# Fitting a minibinder to a Maricaulis STAS/SEC14 protein

How can a small protein cover a largely hydrophobic surface while accommodating the polar groups scattered through it? That was the problem posed by a site on a STAS/SEC14 domain-containing protein from Maricaulis, where helices and a loop present leucines and prolines among glutamines and charged residues.

The target sequence: MSYRYTFDTGINAFRIRFEGRVDMEEILKSDREIIGEPQWADSRRILTHLDIDADLSALTLQKYLKVAMPYMDATRDIRGRGTREAWVIPARWNSPIIQVWEQLPHKDEHHAFAVFDTEPEALAWLLQSVVQAR

The starting binder, 72 residues long: NKRPNYSSLAGQQFVAIVAYYRLGHDTREDLEFVKELFKEMMEEKPEIREDLKEIRKEFPEAKEIINEILKN

A model of the two together, with the target as the first chain:
Amino acid sequence: MSYRYTFDTGINAFRIRFEGRVDMEEILKSDREIIGEPQWADSRRILTHLDIDADLSALTLQKYLKVAMPYMDATRDIRGRGTREAWVIPARWNSPIIQVWEQLPHKDEHHAFAVFDTEPEALAWLLQSVVQAR
Amino acid sequence: NKRPNYSSLAGQQFVAIVAYYRLGHDTREDLEFVKELFKEMMEEKPEIREDLKEIRKEFPEAKEIINEILKN
């Protein structure tokens, strides 16, 4: 299996790691599993890691438009509002498709997506709303 | 009625295409795919064509790719 995830109770977020070839179908399969977990409704947060050797070439505009975006549209109600997903990857290895995903408007209305060089930066952003709500 | 429906799937797909074009990674194959995709969508939902015309006004940098799409 090219991914594994766990729920981290210490940060109230899912942690997922992709290894090797990363393709759109596996990203969405993992997302479908995570948003179906019992903890999802009270967390709505995903922290994603990619190995430095991850191959992002399978992420194409065609797959993004035909597969990822219809998936996100179809799962909008199940996913809920105020969701955040942070990816920790070196900036120089970022795929054009990941860059497009990060630039989409309306990040903070229903689903926000961001990319960071380091885990501390990603966690600070990912947990901002939960901490600041106090 | 004057504002494009950016929350629809087609609206979000177009915004993604504009972002991709700005990054300079587009290929001829990607452009042809986009044209065919929106041709099918506009045949099913004609209001998408009018949305694209309004988006073209709001995002001058997207004018070229929208013009290619509307040539269908």

Every structure and binding effect described here was computed, not measured. Each variant was compared with the parent sequence, meaning the best design up to that point.

## The binder's helical face

For the I17F/Y20I variant, we expected far weaker binding than the parent sequence's. Binder Ile17 had rested on target Leu65, and binder Tyr20 had spanned target Leu61, Ile97 and Val100. The variant could not be placed reliably, but enlarging one side chain while shortening its neighbour plausibly spoiled the fit.

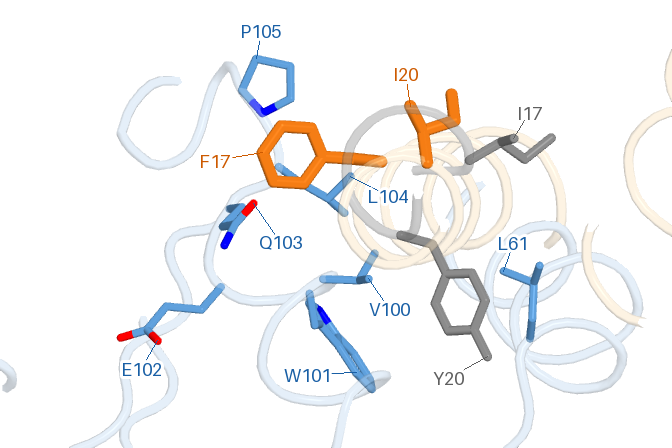
I17F/Y20I on the parent's pose near target Leu61, Val100 and Leu104, with old side chains gray, new ones orange and target residues blue. Each close-up shows one of several predicted models, with close polar atoms joined by dashes; the discussion ignores those that don't recur across predictions.

With L23N/F33S, predicted binding fell steeply. Binder Leu23 had touched target Gln99 and Val100, while binder Phe33 lay against target Gln62, Leu65 and Lys66. No dependable pose emerged; two small polar groups probably offered too little nonpolar surface.

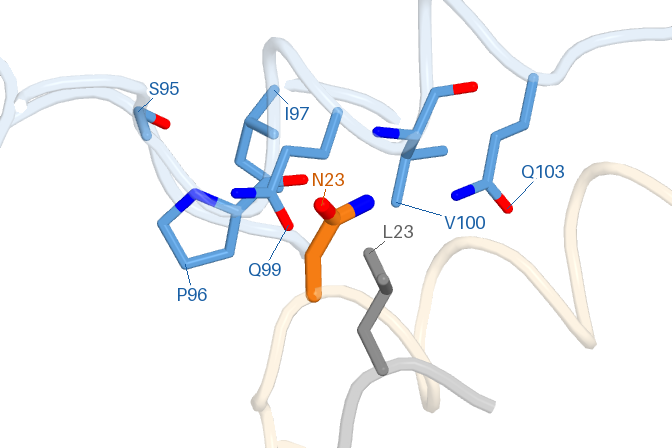
L23N on the parent's pose, beside target Gln99 and Val100.

From what the model said, Y20I/F33Y likely diminished binding greatly. It left the binder's placement uncertain. Isoleucine lacks the reach of the ring that had covered target Leu61, Ile97 and Val100, although the hydroxyl added at binder position 33 may also have mattered.

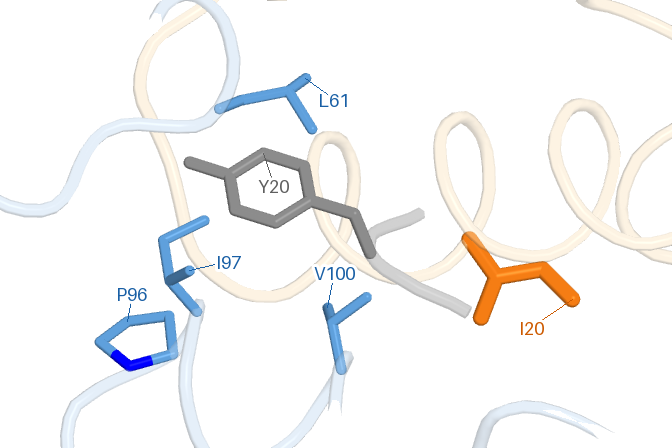
Y20I on the parent's pose, among target Leu61, Ile97 and Val100.

According to the prediction, Y20R/F33W bound far worse than the parent sequence. With no trustworthy structure, we could only infer that arginine brought charge to a hydrophobic patch, or that tryptophan crowded the target helix around Leu65.

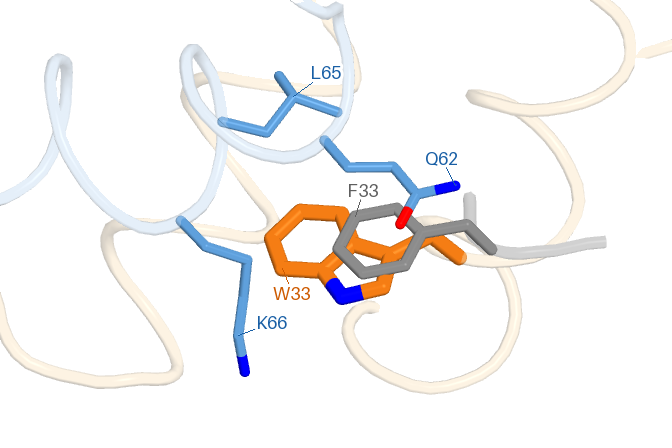
F33W on the parent's pose, beside target Gln62, Leu65 and Lys66.

## The loops and the periphery

For R3L/N5V, we expected far stronger binding. Neither Arg3 nor Asn5, in the binder's N-terminal loop, had made a lasting contact. Now Leu3 and Val5 both met target Pro105, and Val5 also reached target Lys107. Proline's ring and lysine's methylenes offer nonpolar surface, which probably suited the new pair. Elsewhere, binder Tyr20 gained target Pro96, and binder Leu37 left target Leu65. Both substitutions were carried forward.

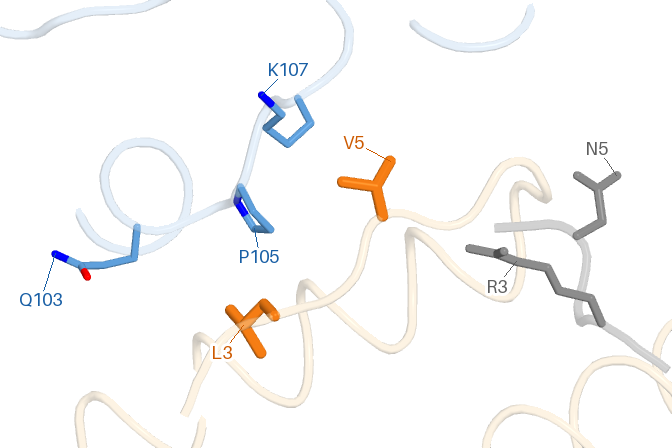
R3L/N5V near target Gln103, Pro105 and Lys107, with the old binder laid onto the new pose.

K2E/D26F sent predicted binding sharply downward. Binder position 2 had no stable contact before or after, whereas Phe26, unlike the aspartate, engaged target Leu61, Pro96, Ile97 and Val100. The pose shifted: binder Leu9 traded target Met69 for Leu104 and Pro105, and binder Leu3 and Val5 lost that proline. The added ring may have competed for the patch that binder Tyr20 already occupied.

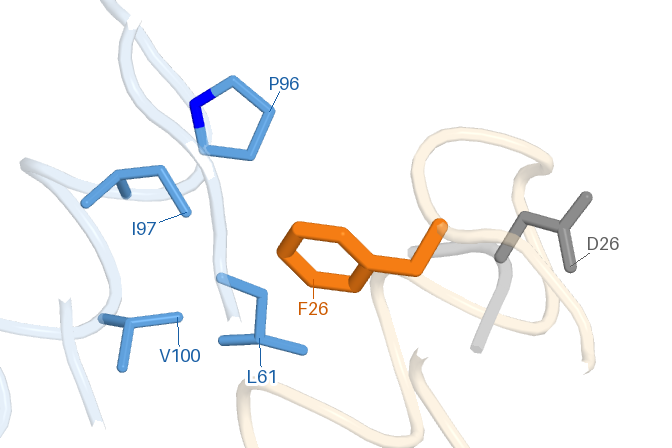
D26F with target Leu61, Pro96, Ile97 and Val100.

The model suggested that K2E/F14I likely enhanced binding. Neither position touched the target consistently, before or after, so direct contacts did not explain the result, though binder Leu37 regained target Leu65. This variant became the parent sequence.

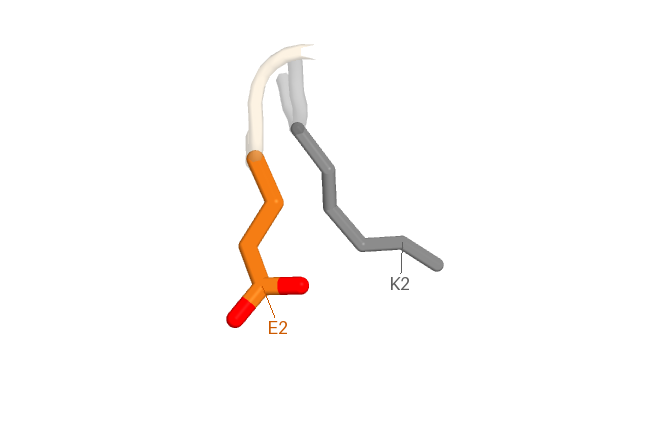
K2E, with no target residue near enough to draw.

## Along the target's helices

By prediction, L9Y/L23V bound worse than the parent sequence. Binder Tyr9 kept leucine's contacts with target Met69 and Asp73 but lost Pro70, while binder Val23 still met target Gln99. Binder Gln13 lost its hydrogen bond to the backbone of target Leu65, and binder Ala16 lost target Met69. A new salt bridge from binder Glu40 to target Lys66 apparently did not compensate.

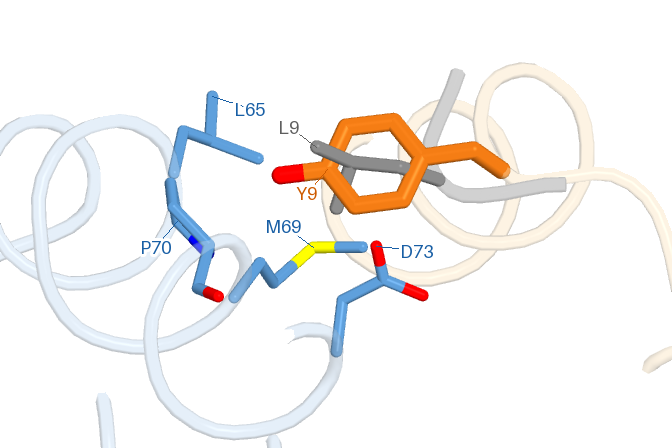
L9Y with target Leu65, Met69, Pro70 and Asp73.

For I17L/D30L, we expected much weaker binding. Binder Ile17 and Asp30 had sat against target Leu65 and Leu61, respectively. The variant had no convincing pose, leaving the cause open, but extra hydrophobicity alone was evidently not enough.

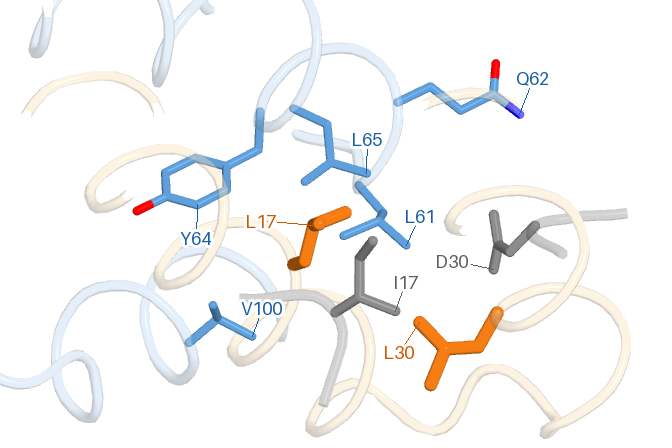
I17L/D30L on the parent's pose, near target Leu61, Gln62 and Leu65.

With A16V/H25F, predicted binding stayed about level. Binder Val16 added target Leu65 and Leu104 to alanine's partners, Tyr64 and Met69. Binder Phe25 kept histidine's contact with target Pro96 and added Gln99, while binder Ala19 lost target Val100. The larger side chains seemed tolerated together without net benefit, and neither was kept.

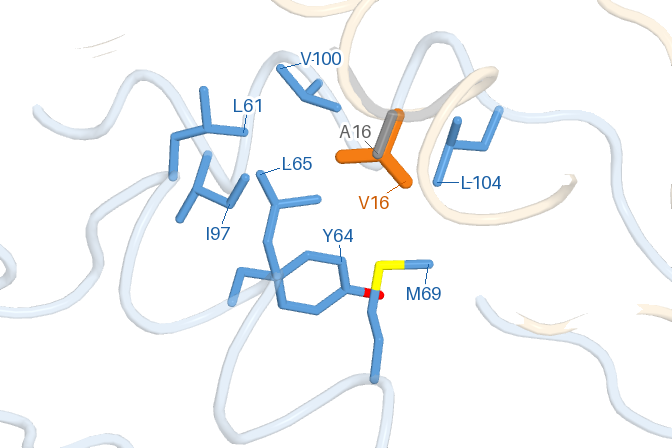
A16V among target Tyr64, Leu65, Met69 and Leu104.

Going by the model, G11A/Q13L likely weakened binding severely. Binder Gly11 had no regular partner, but Gln13 had packed against target Leu65 and Met69 and hydrogen-bonded to the former's backbone. Leucine's side chain cannot make that bond, a plausible explanation, although the variant's pose was unresolved.

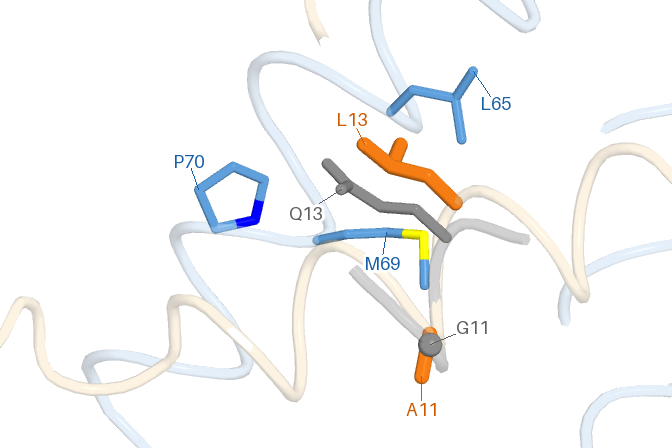
G11A/Q13L on the parent's pose, near target Leu65, Met69 and Pro70.

The prediction had Y20L/F33H binding far worse than the parent sequence. No clear arrangement emerged. Leucine probably covered target Leu61, Ile97 and Val100 less fully than tyrosine, and histidine offered target Gln62 and Lys66 a smaller, more polar ring.

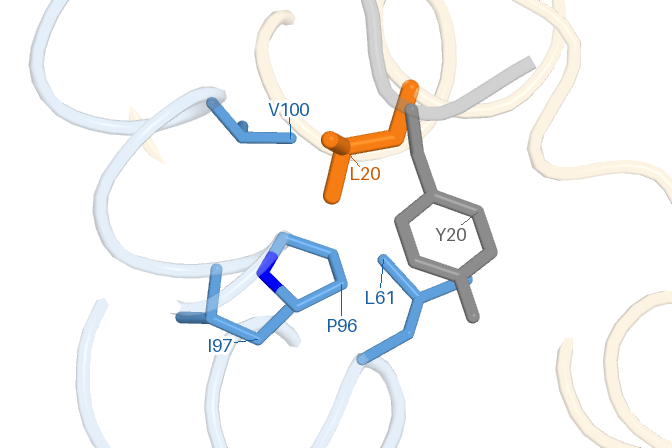
Y20L on the parent's pose, beside target Leu61, Pro96, Ile97 and Val100.

## Around target Val100 and Pro105

For V5I/Y20M, expected binding was far weaker than the parent sequence's. Binder Ile5 failed to hold valine's contact with target Pro105. Binder Met20 retained target Leu61 and Val100 but exchanged Ile97 for Pro96. Either the detached loop or the replacement of a rigid ring by a flexible chain could have been responsible.

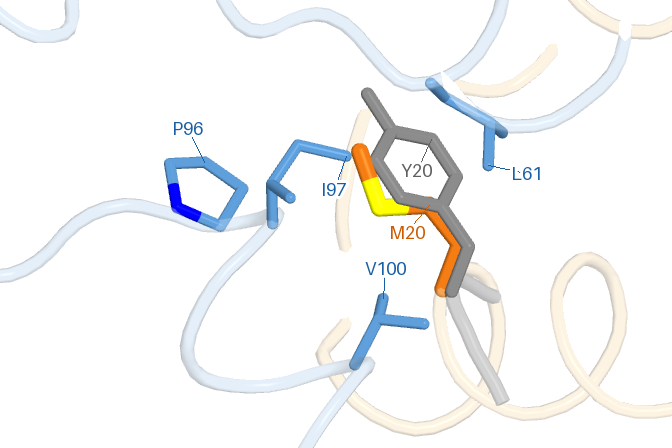
Y20M with target Leu61, Pro96, Ile97 and Val100.

Under Q13L/A19L, computed binding dropped a long way. The complex could not be modelled with confidence. Binder Gln13's hydrogen-bonding amide was again removed, and leucine may have been too bulky where binder Ala19 had met target Val100.

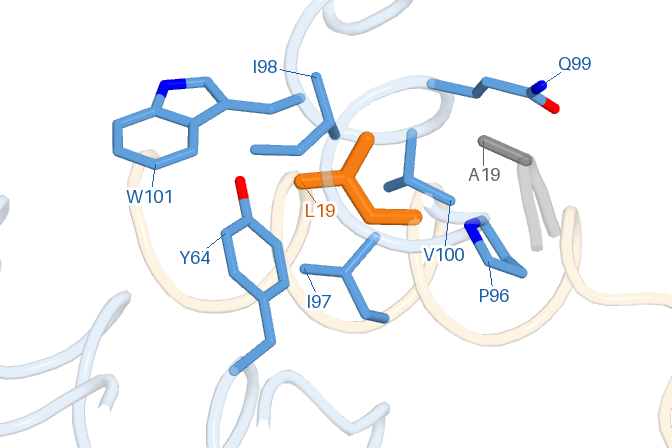
A19L on the parent's pose, near target Pro96, Gln99 and Val100.

From the model's account, Y20G/L23S likely reduced binding drastically. It stripped away the binder's packing against target Leu61, Ile97, Val100 and Gln99, and no reliable pose remained. Glycine may also have destabilized the binder's first helix.

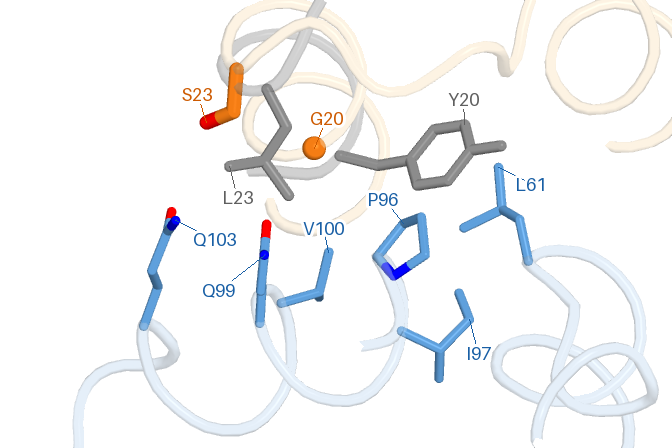
Y20G/L23S on the parent's pose, near target Leu61, Ile97, Gln99 and Val100.

According to the prediction, V5F/Y21A bound better than the parent sequence. Where valine had touched only target Pro105, binder Phe5 reached His106 and Lys107 too, while binder position 21 remained without a steady partner. Binder Val15 gained target Leu104, and binder Leu3 lost target Pro105. A broad ring plausibly suited this target loop, although Y21A could have contributed indirectly. Both substitutions were retained.

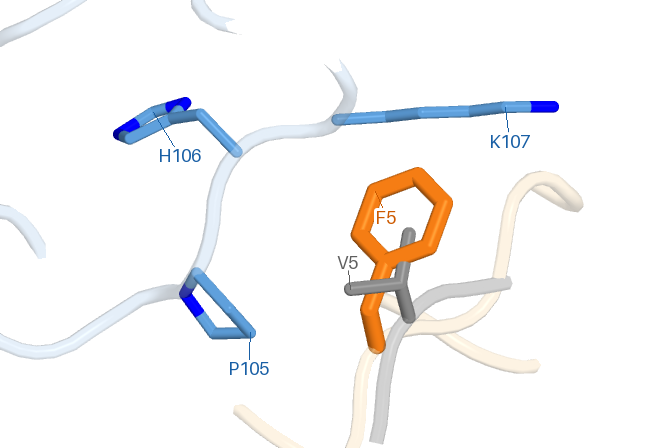
V5F with target Pro105, His106 and Lys107.

For A19P/D30K, we expected far weaker binding. Binder Ala19 had contacted target Val100, and binder Asp30 had leaned on target Leu61 while hydrogen-bonding to Gln62. The variant's placement was uncertain; proline may have distorted the first helix, and the longer, positive lysine may have forfeited that bond.

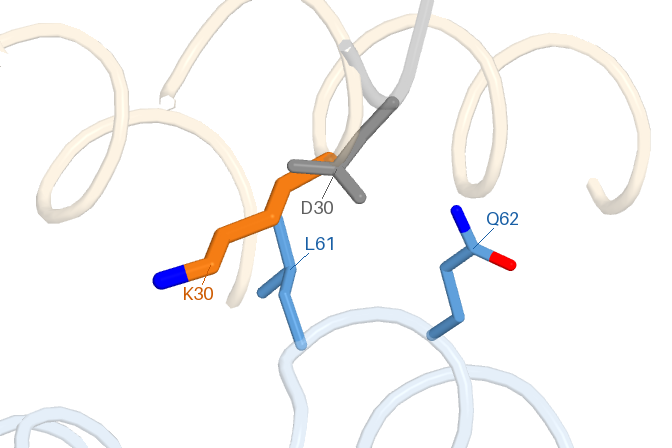
D30K on the parent's pose, beside target Leu61 and Gln62.

## The interface as a whole

The best design carried K2E/R3L/N5F/F14I/Y21A and was predicted to bind far better than the start, with a confidently modelled interface.

Its sequence: NELPFYSSLAGQQIVAIVAYARLGHDTREDLEFVKELFKEMMEEKPEIREDLKEIRKEFPEAKEIINEILKN

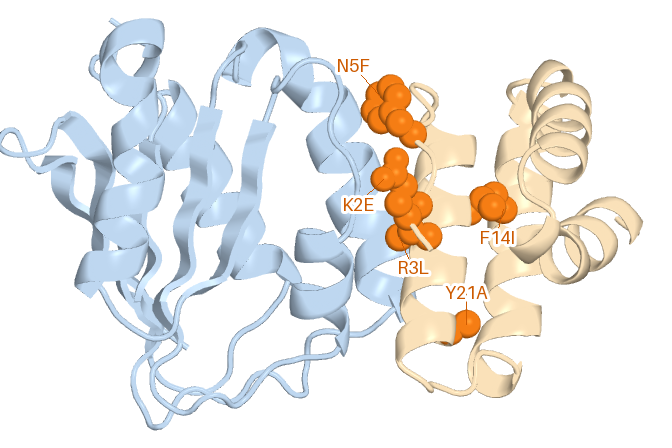
The final complex, with the target pale blue, the binder pale orange and side chains that differ from the start as orange spheres.

So what did this target want? On the binder's first helix, the predictions favored an aromatic Tyr20 over target Leu61, Pro96, Ile97 and Val100, and Gln13's amide at the backbone of target Leu65. Around them, the binder's aliphatic Leu9, Val15, Ile17 and Leu23 and small Ala16 and Ala19 completed the face. On the second helix, they favored Asp30 bonding to target Gln62, Phe33 against target Gln62 and Lys66, and Leu37 on target Leu65. In the binder's N-terminal loop, they preferred hydrophobic residues, with Leu3 at target Gln103 and Phe5 across target Pro105 to Lys107.

The predictions disfavored variants that replaced binder Tyr20, Gln13, Ile17, Asp30 or Phe33, put leucine or proline at position 19, or introduced Tyr9 or Phe26. Because substitutions came in pairs, each individual warning remained an inference. Overall, the predictions favored extending nonpolar contact onto the target's loop while preserving the helices' close fit and hydrogen bonds.